# Side-chain swaps in a minibinder against a bacterial plasmid stabilization protein

The surface covered by this minibinder was a mostly helical face of a bacterial plasmid stabilization protein, where tyrosines and aliphatic side chains lay among charged and polar ones. All structures and outcomes described here were computed, not measured.

Target sequence: MTRRIVYSPRAREQLTDLYTWIADESGFPDRAENYVTAILDYCDDLATFPFIGVARDDFRPGLRTLGFRKRVVIAFAVTAETVDVLGIYYGGRDYESLIMGEAE

Starting binder, 90 residues: DDEEAERLLNDAEALKRFAIRTNEEVLREQADVLTPEQKAFLKRNIGFLRIAIKLNPGPTDEKSMREFLRNHREVLDYLEREAERRRRAQ

Structure prediction before any mutation:
Amino acid sequence: MTRRIVYSPRAREQLTDLYTWIADESGFPDRAENYVTAILDYCDDLATFPFIGVARDDFRPGLRTLGFRKRVVIAFAVTAETVDVLGIYYGGRDYESLIMGEAE
Amino acid sequence: DDEEAERLLNDAEALKRFAIRTNEEVLREQADVLTPEQKAFLKRNIGFLRIAIKLNPGPTDEKSMREFLRNHREVLDYLEREAERRRRAQ
Repeated sequence: MTRRIVYSPRAREQLTDLYTWIADESGFPDRAENYVTAILDYCDDLATFPFIGVARDDFRPGLRTLGFRKRVVIAFAVTAETVDVLGIYYGGRDYESLIMGEAE
Repeated sequence: DDEEAERLLNDAEALKRFAIRTNEEVLREQADVLTPEQKAFLKRNIGFLRIAIKLNPGPTDEKSMREFLRNHREVLDYLEREAERRRRAQ
């Protein structure tokens, strides 16, 4: 009855890059691992509650976004069987421009 | 041995877990002579590999896995040589 969470290649790279960046900037790898793991745990909740967050069909048909702790936006799409995590955007950047560039 | 190395090249998760174990061994066995920066580096690699396992990125091609193993061995060899140098200086 629950959907499977699937990470796109881009989302996987963004998550590992985020880990590396936090670990290097803070000097505390354990904190970086805890932070990224918390993002993964939050994404796991989408398997049960896939329609939380905001529909963004204005940017891309089927796109949804969800915020995490102010600084992270999770971009995802929902199918009958999966929640496809399309991107993880950190730092309050203009993720909308990045998502639109990705589609091109 | 050669058989274990070949098995690791055929299983990306096993290779990552092997790298975690060997980083942990160096961190434990050389704790008295590793600098805080070297300890942070080893912990960073362990954390990165744990995240990579959780995301289950598809298997990389054999060339990438061989390069990963080679770089891993070079880094650990370097850290062990530095630890030996520090012990001689003490």

The binder's third helix lay across this face, from target P29 and D24 at one end, past Y19 and V36, to Y7, R12 and L40 at the other. Each design made one swap in the current lead, initially the starting binder.

## R44F

Binder R44 rested against target D24 and P29, with a salt bridge to D24 and a backbone hydrogen bond to Y19. The model said that R44F strengthened the interface, and it became the current lead. F44 kept the hydrogen bond and packed against Y19, T20, A23 and P29. Covering this largely nonpolar patch with a ring was probably worth more than the salt bridge.

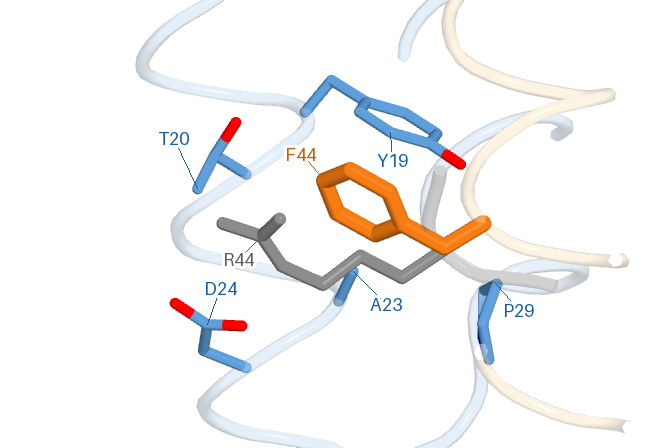
R44F, with the old side chain gray, the new one orange, and target Y19, T20, A23, D24 and P29 blue. Throughout, dashed lines are the polar contacts of just the one model drawn; the text goes by what most predictions agree on, which may be fewer bonds.

## I51V

Binder I51 touched target Y19 and V36. With I51V, engagement was predicted to suffer, and isoleucine stayed. Valine, one carbon smaller, kept V36 but lost Y19, suggesting that this side chain needed to span both.

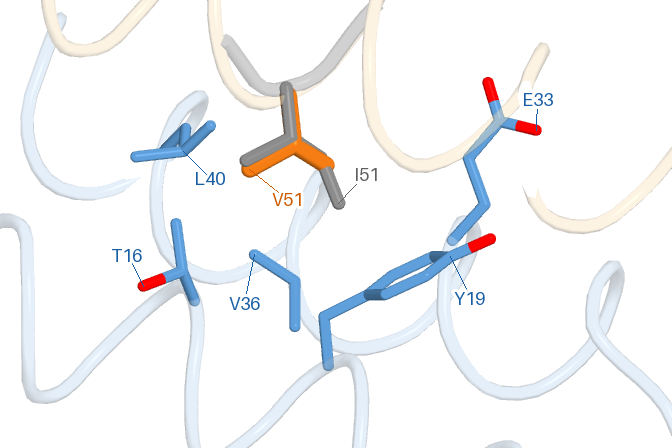
I51V beside target T16, Y19, E33, V36 and L40.

## F44V

Binder F44 covered target Y19, T20, A23 and P29. F44V was modelled as a probable impairment and was set aside. Valine no longer reached T20 or A23, and binder F48 lost a backbone hydrogen bond to Y19. The small branched group apparently covered too little of the patch.

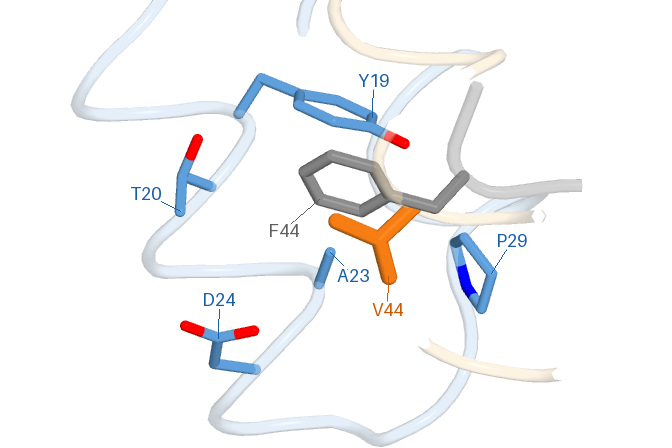
F44V beside target Y19, T20, A23, D24 and P29.

## I51H

I51H put histidine where the binder's isoleucine met target Y19 and V36. In predicted binding, the advantage went to the current lead by a wide margin. The variant could not be placed reliably on the target; a rigid, polar ring plausibly suited this hydrophobic spot poorly.

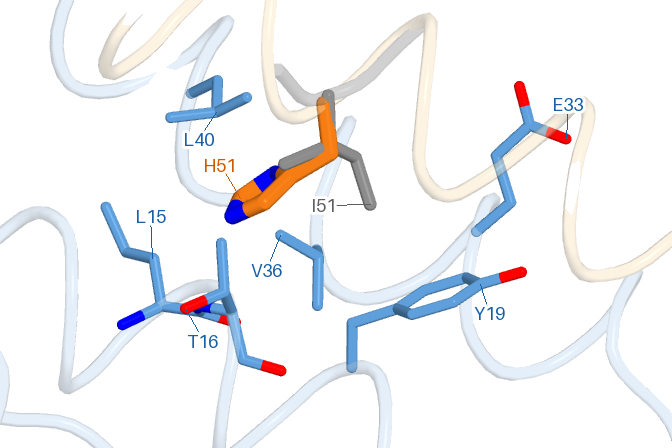
I51H laid onto the earlier design's pose, near target L15, Y19, V36 and L40.

## I51M

I51M replaced the same isoleucine, between target Y19 and V36, with methionine. The model left the interface about as strong as before, and I51 was retained. Methionine reached both residues and added T16, while binder F44 lost touch with target T20. A flexible hydrophobic chain of sufficient length seemed an adequate substitute.

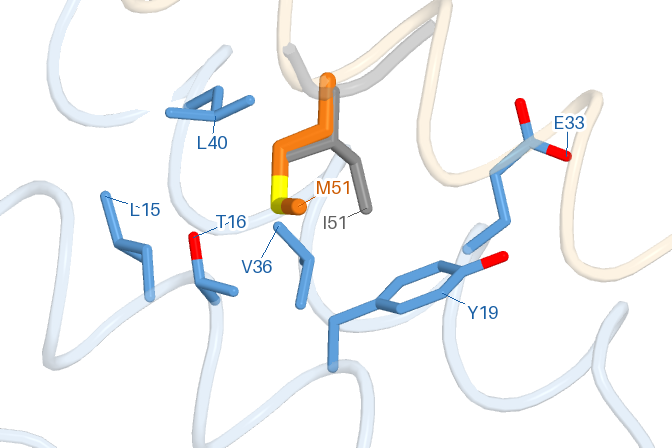
I51M among target L15, T16, Y19, E33, V36 and L40.

## G47I

Binder G47 only grazed target Y19 and E33. Once the binder took on G47I, its expected engagement fell sharply, so glycine stayed. No dependable binding arrangement emerged. The helix probably ran too close to the target here to admit a bulky side chain.

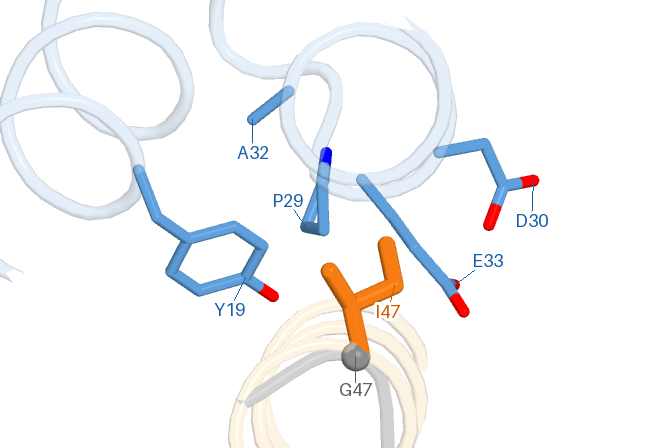
G47I laid onto the earlier design's pose, near target Y19, P29, D30, A32 and E33.

## F48L

Binder F48 lay against target T16 and Y19, its backbone hydrogen-bonded to Y19. F48L was computed to be a probable wash and was not carried forward. Leucine made the same contacts, so aromaticity appeared unnecessary at this position.

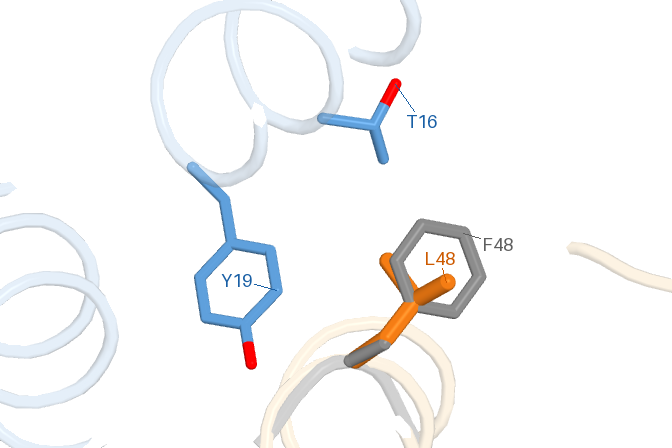
F48L beside target T16 and Y19.

## K54N

Binder K54 leaned on target L40. Between K54N and the current lead, predicted binding strongly favored the lead. Asparagine still touched L40, so the contacts did not explain the drop. Losing length and positive charge near target D41 and D44 may have mattered.

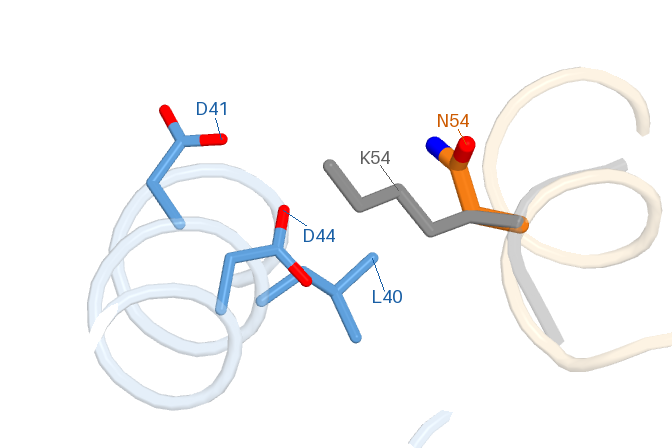
K54N beside target L40, D41 and D44.

## P57I

Binder P57, in the loop after the third helix, made only glancing contact with target R12. According to the model, P57I greatly strengthened the interface, and it joined F44 in the current lead. Isoleucine packed against R12, plausibly along the arginine's hydrocarbon stem. Removing proline may also have let the loop settle differently.

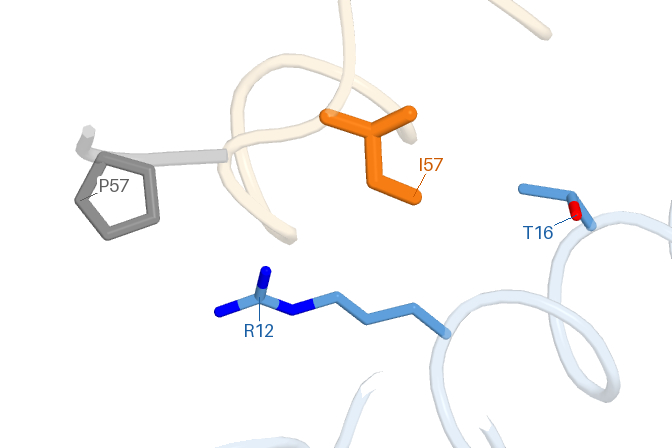
P57I near target R12 and T16, with the old binder laid onto the new pose.

## F44I

In the new lead, binder F44 contacted target Y19, A23 and P29. With F44I, engagement was predicted to be severely impaired, and phenylalanine stayed. Isoleucine kept the backbone hydrogen bond to Y19 but packed only against P29. Elsewhere, binder L55 lost a backbone hydrogen bond to target R12, while binder R50 gained packing against target E33. As with valine, a branched aliphatic group seemed unable to replace the broad ring.

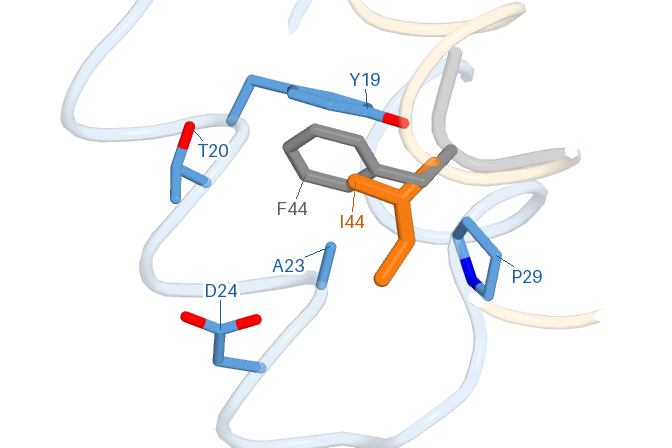
F44I beside target Y19, T20, A23, D24 and P29.

## L55K

Binder L55 nestled among target Y7, R12 and L15, with a backbone hydrogen bond to R12. The prediction for L55K was a large impairment, and the swap was dropped. The model found no convincing placement, perhaps because lysine brought a positive charge into a largely nonpolar site beside R12.

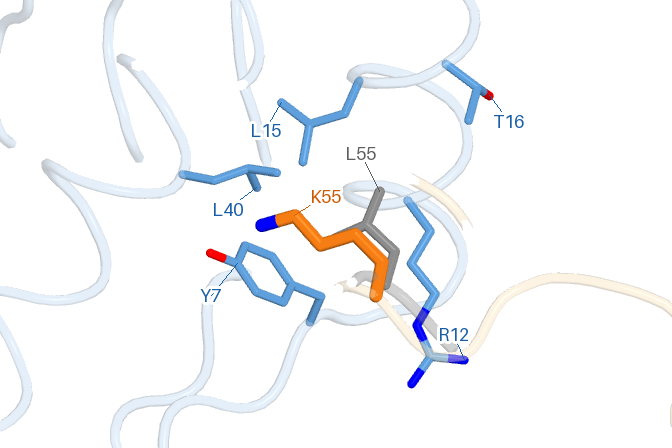
L55K laid onto the earlier design's pose, near target Y7, R12, L15, T16 and L40.

## K54R

K54R exchanged the binder lysine lying on target L40 for arginine. Against the current lead, the variant had the advantage in predicted binding, and it took over, carrying F44 and I57 along. R54 kept L40 and formed salt bridges with target D41 and D44, while binder L55 also reached L40. Arginine's longer reach and broad charged tip probably let it engage both carboxylates.

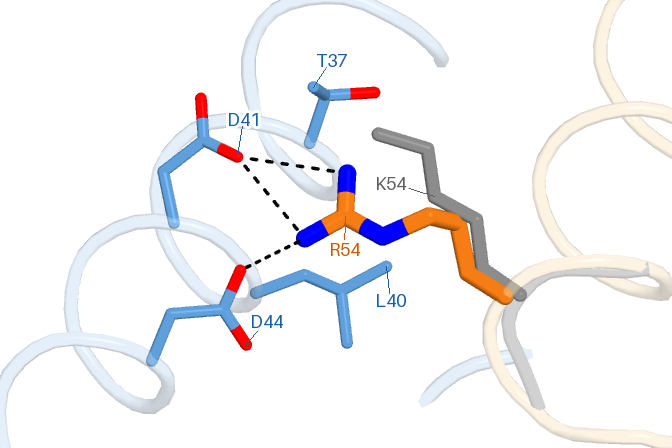
K54R beside target T37, L40, D41 and D44.

## L55W

Binder L55 now touched target Y7, R12, L15 and L40. The model said that L55W weakened the interface greatly, so leucine remained. Tryptophan lay instead against target T37, L40, D41 and D44, hydrogen-bonding to D44, and binder A40 met target P29. The ring was probably too large for leucine's site, and its new contacts did not appear to compensate.

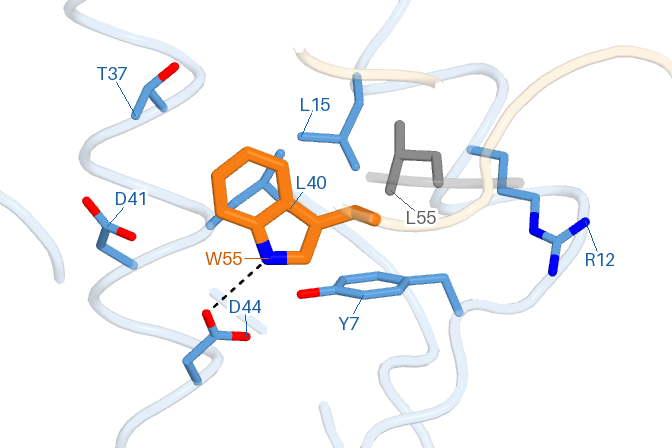
L55W with target Y7, R12, L15, T37, L40, D41 and D44.

## G47E

G47E added an acidic side chain where the binder's glycine skimmed target Y19 and E33. Engagement was expected to be much poorer, and the lead stood. As with isoleucine, the binder's placement was uncertain. Crowding could explain both results, with repulsion from E33 a possible extra cost here.

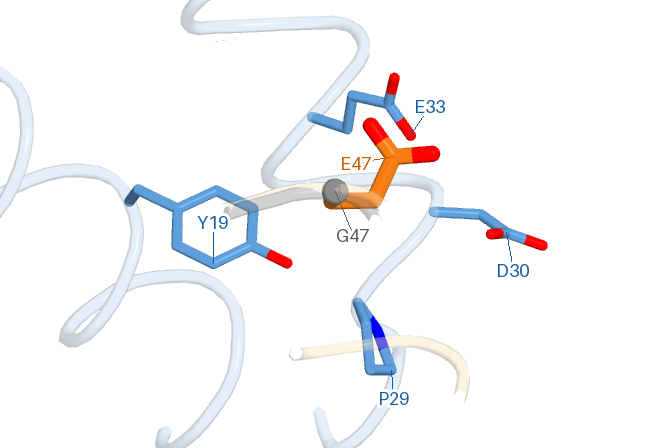
G47E laid onto the earlier design's pose, near target Y19, P29, D30 and E33.

## T22S

Binder T22, in the second helix, had no consistent contact with the target. T22S came out as a probable wash in the prediction and was not kept. Serine made no lasting contact either, which likely explained the indifference.

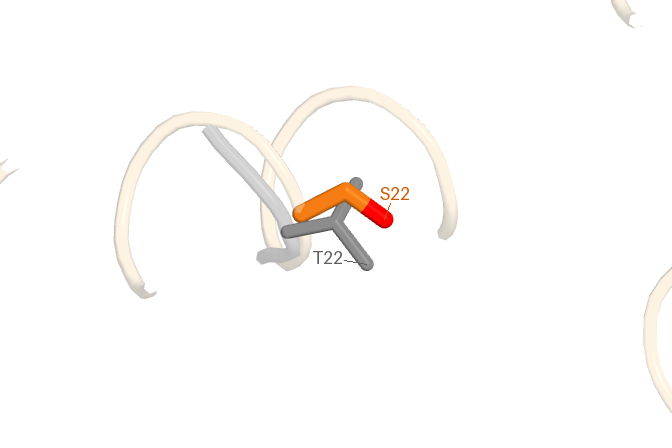
T22S, with no target residue close enough to be drawn.

## K43R

Binder K43 rested on target P29. In predicted binding, K43R roughly tied with the current lead, which stayed unchanged. Arginine also lay on P29, suggesting that either long side chain could supply this contact.

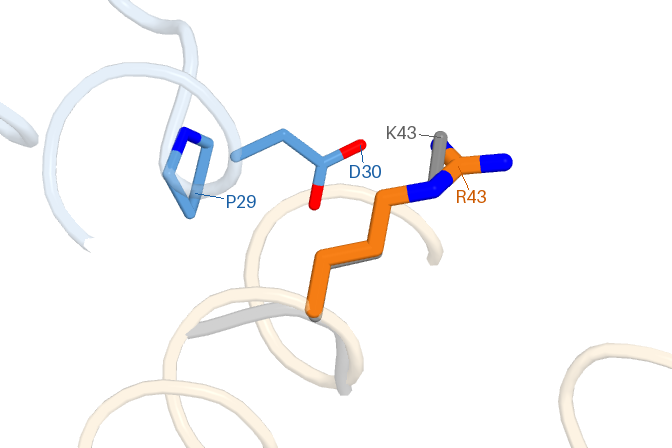
K43R beside target P29 and D30.

## The final design and the target's preferences

The best design overall combined R44F, P57I and K54R. Its predicted binding was far better than that of the starting binder, and its interface was modelled with confidence.

Final sequence: DDEEAERLLNDAEALKRFAIRTNEEVLREQADVLTPEQKAFLKFNIGFLRIAIRLNIGPTDEKSMREFLRNHREVLDYLEREAERRRRAQ

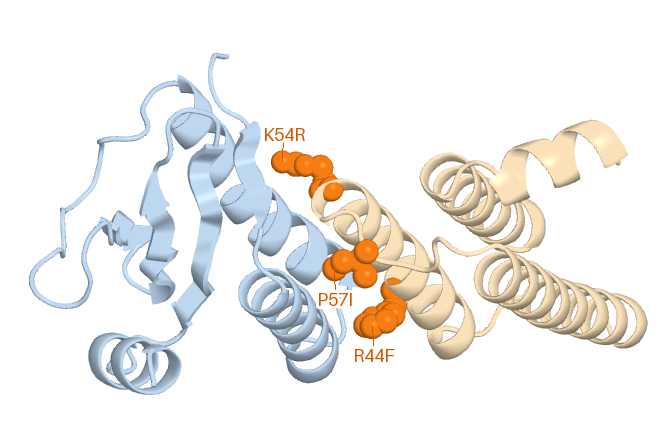
The final complex, with the target pale blue, the binder pale orange, and the side chains changed by R44F, K54R and P57I as orange spheres.

The predictions favored a hydrophobic stripe along the binder's third helix and into the next loop. It comprised an aromatic ring at 44 over target Y19, T20, A23 and P29; phenylalanine or leucine at 48 against T16 and Y19; isoleucine or methionine at 51 spanning Y19 and V36; leucine at 55 among Y7, R12, L15 and L40; and isoleucine at 57 against R12.

Beside the stripe, they favored arginine at binder position 54, paired with target D41 and D44. Binder R50 formed a salt bridge with target E33 but was never varied, and lysine and arginine served about equally at binder position 43.

Within the binder, the predictions argued against replacing G47 with a bulky side chain, and against branched aliphatic residues at 44, smaller or polar ones at 51, a short neutral one at 54, and a positive charge or large ring at 55.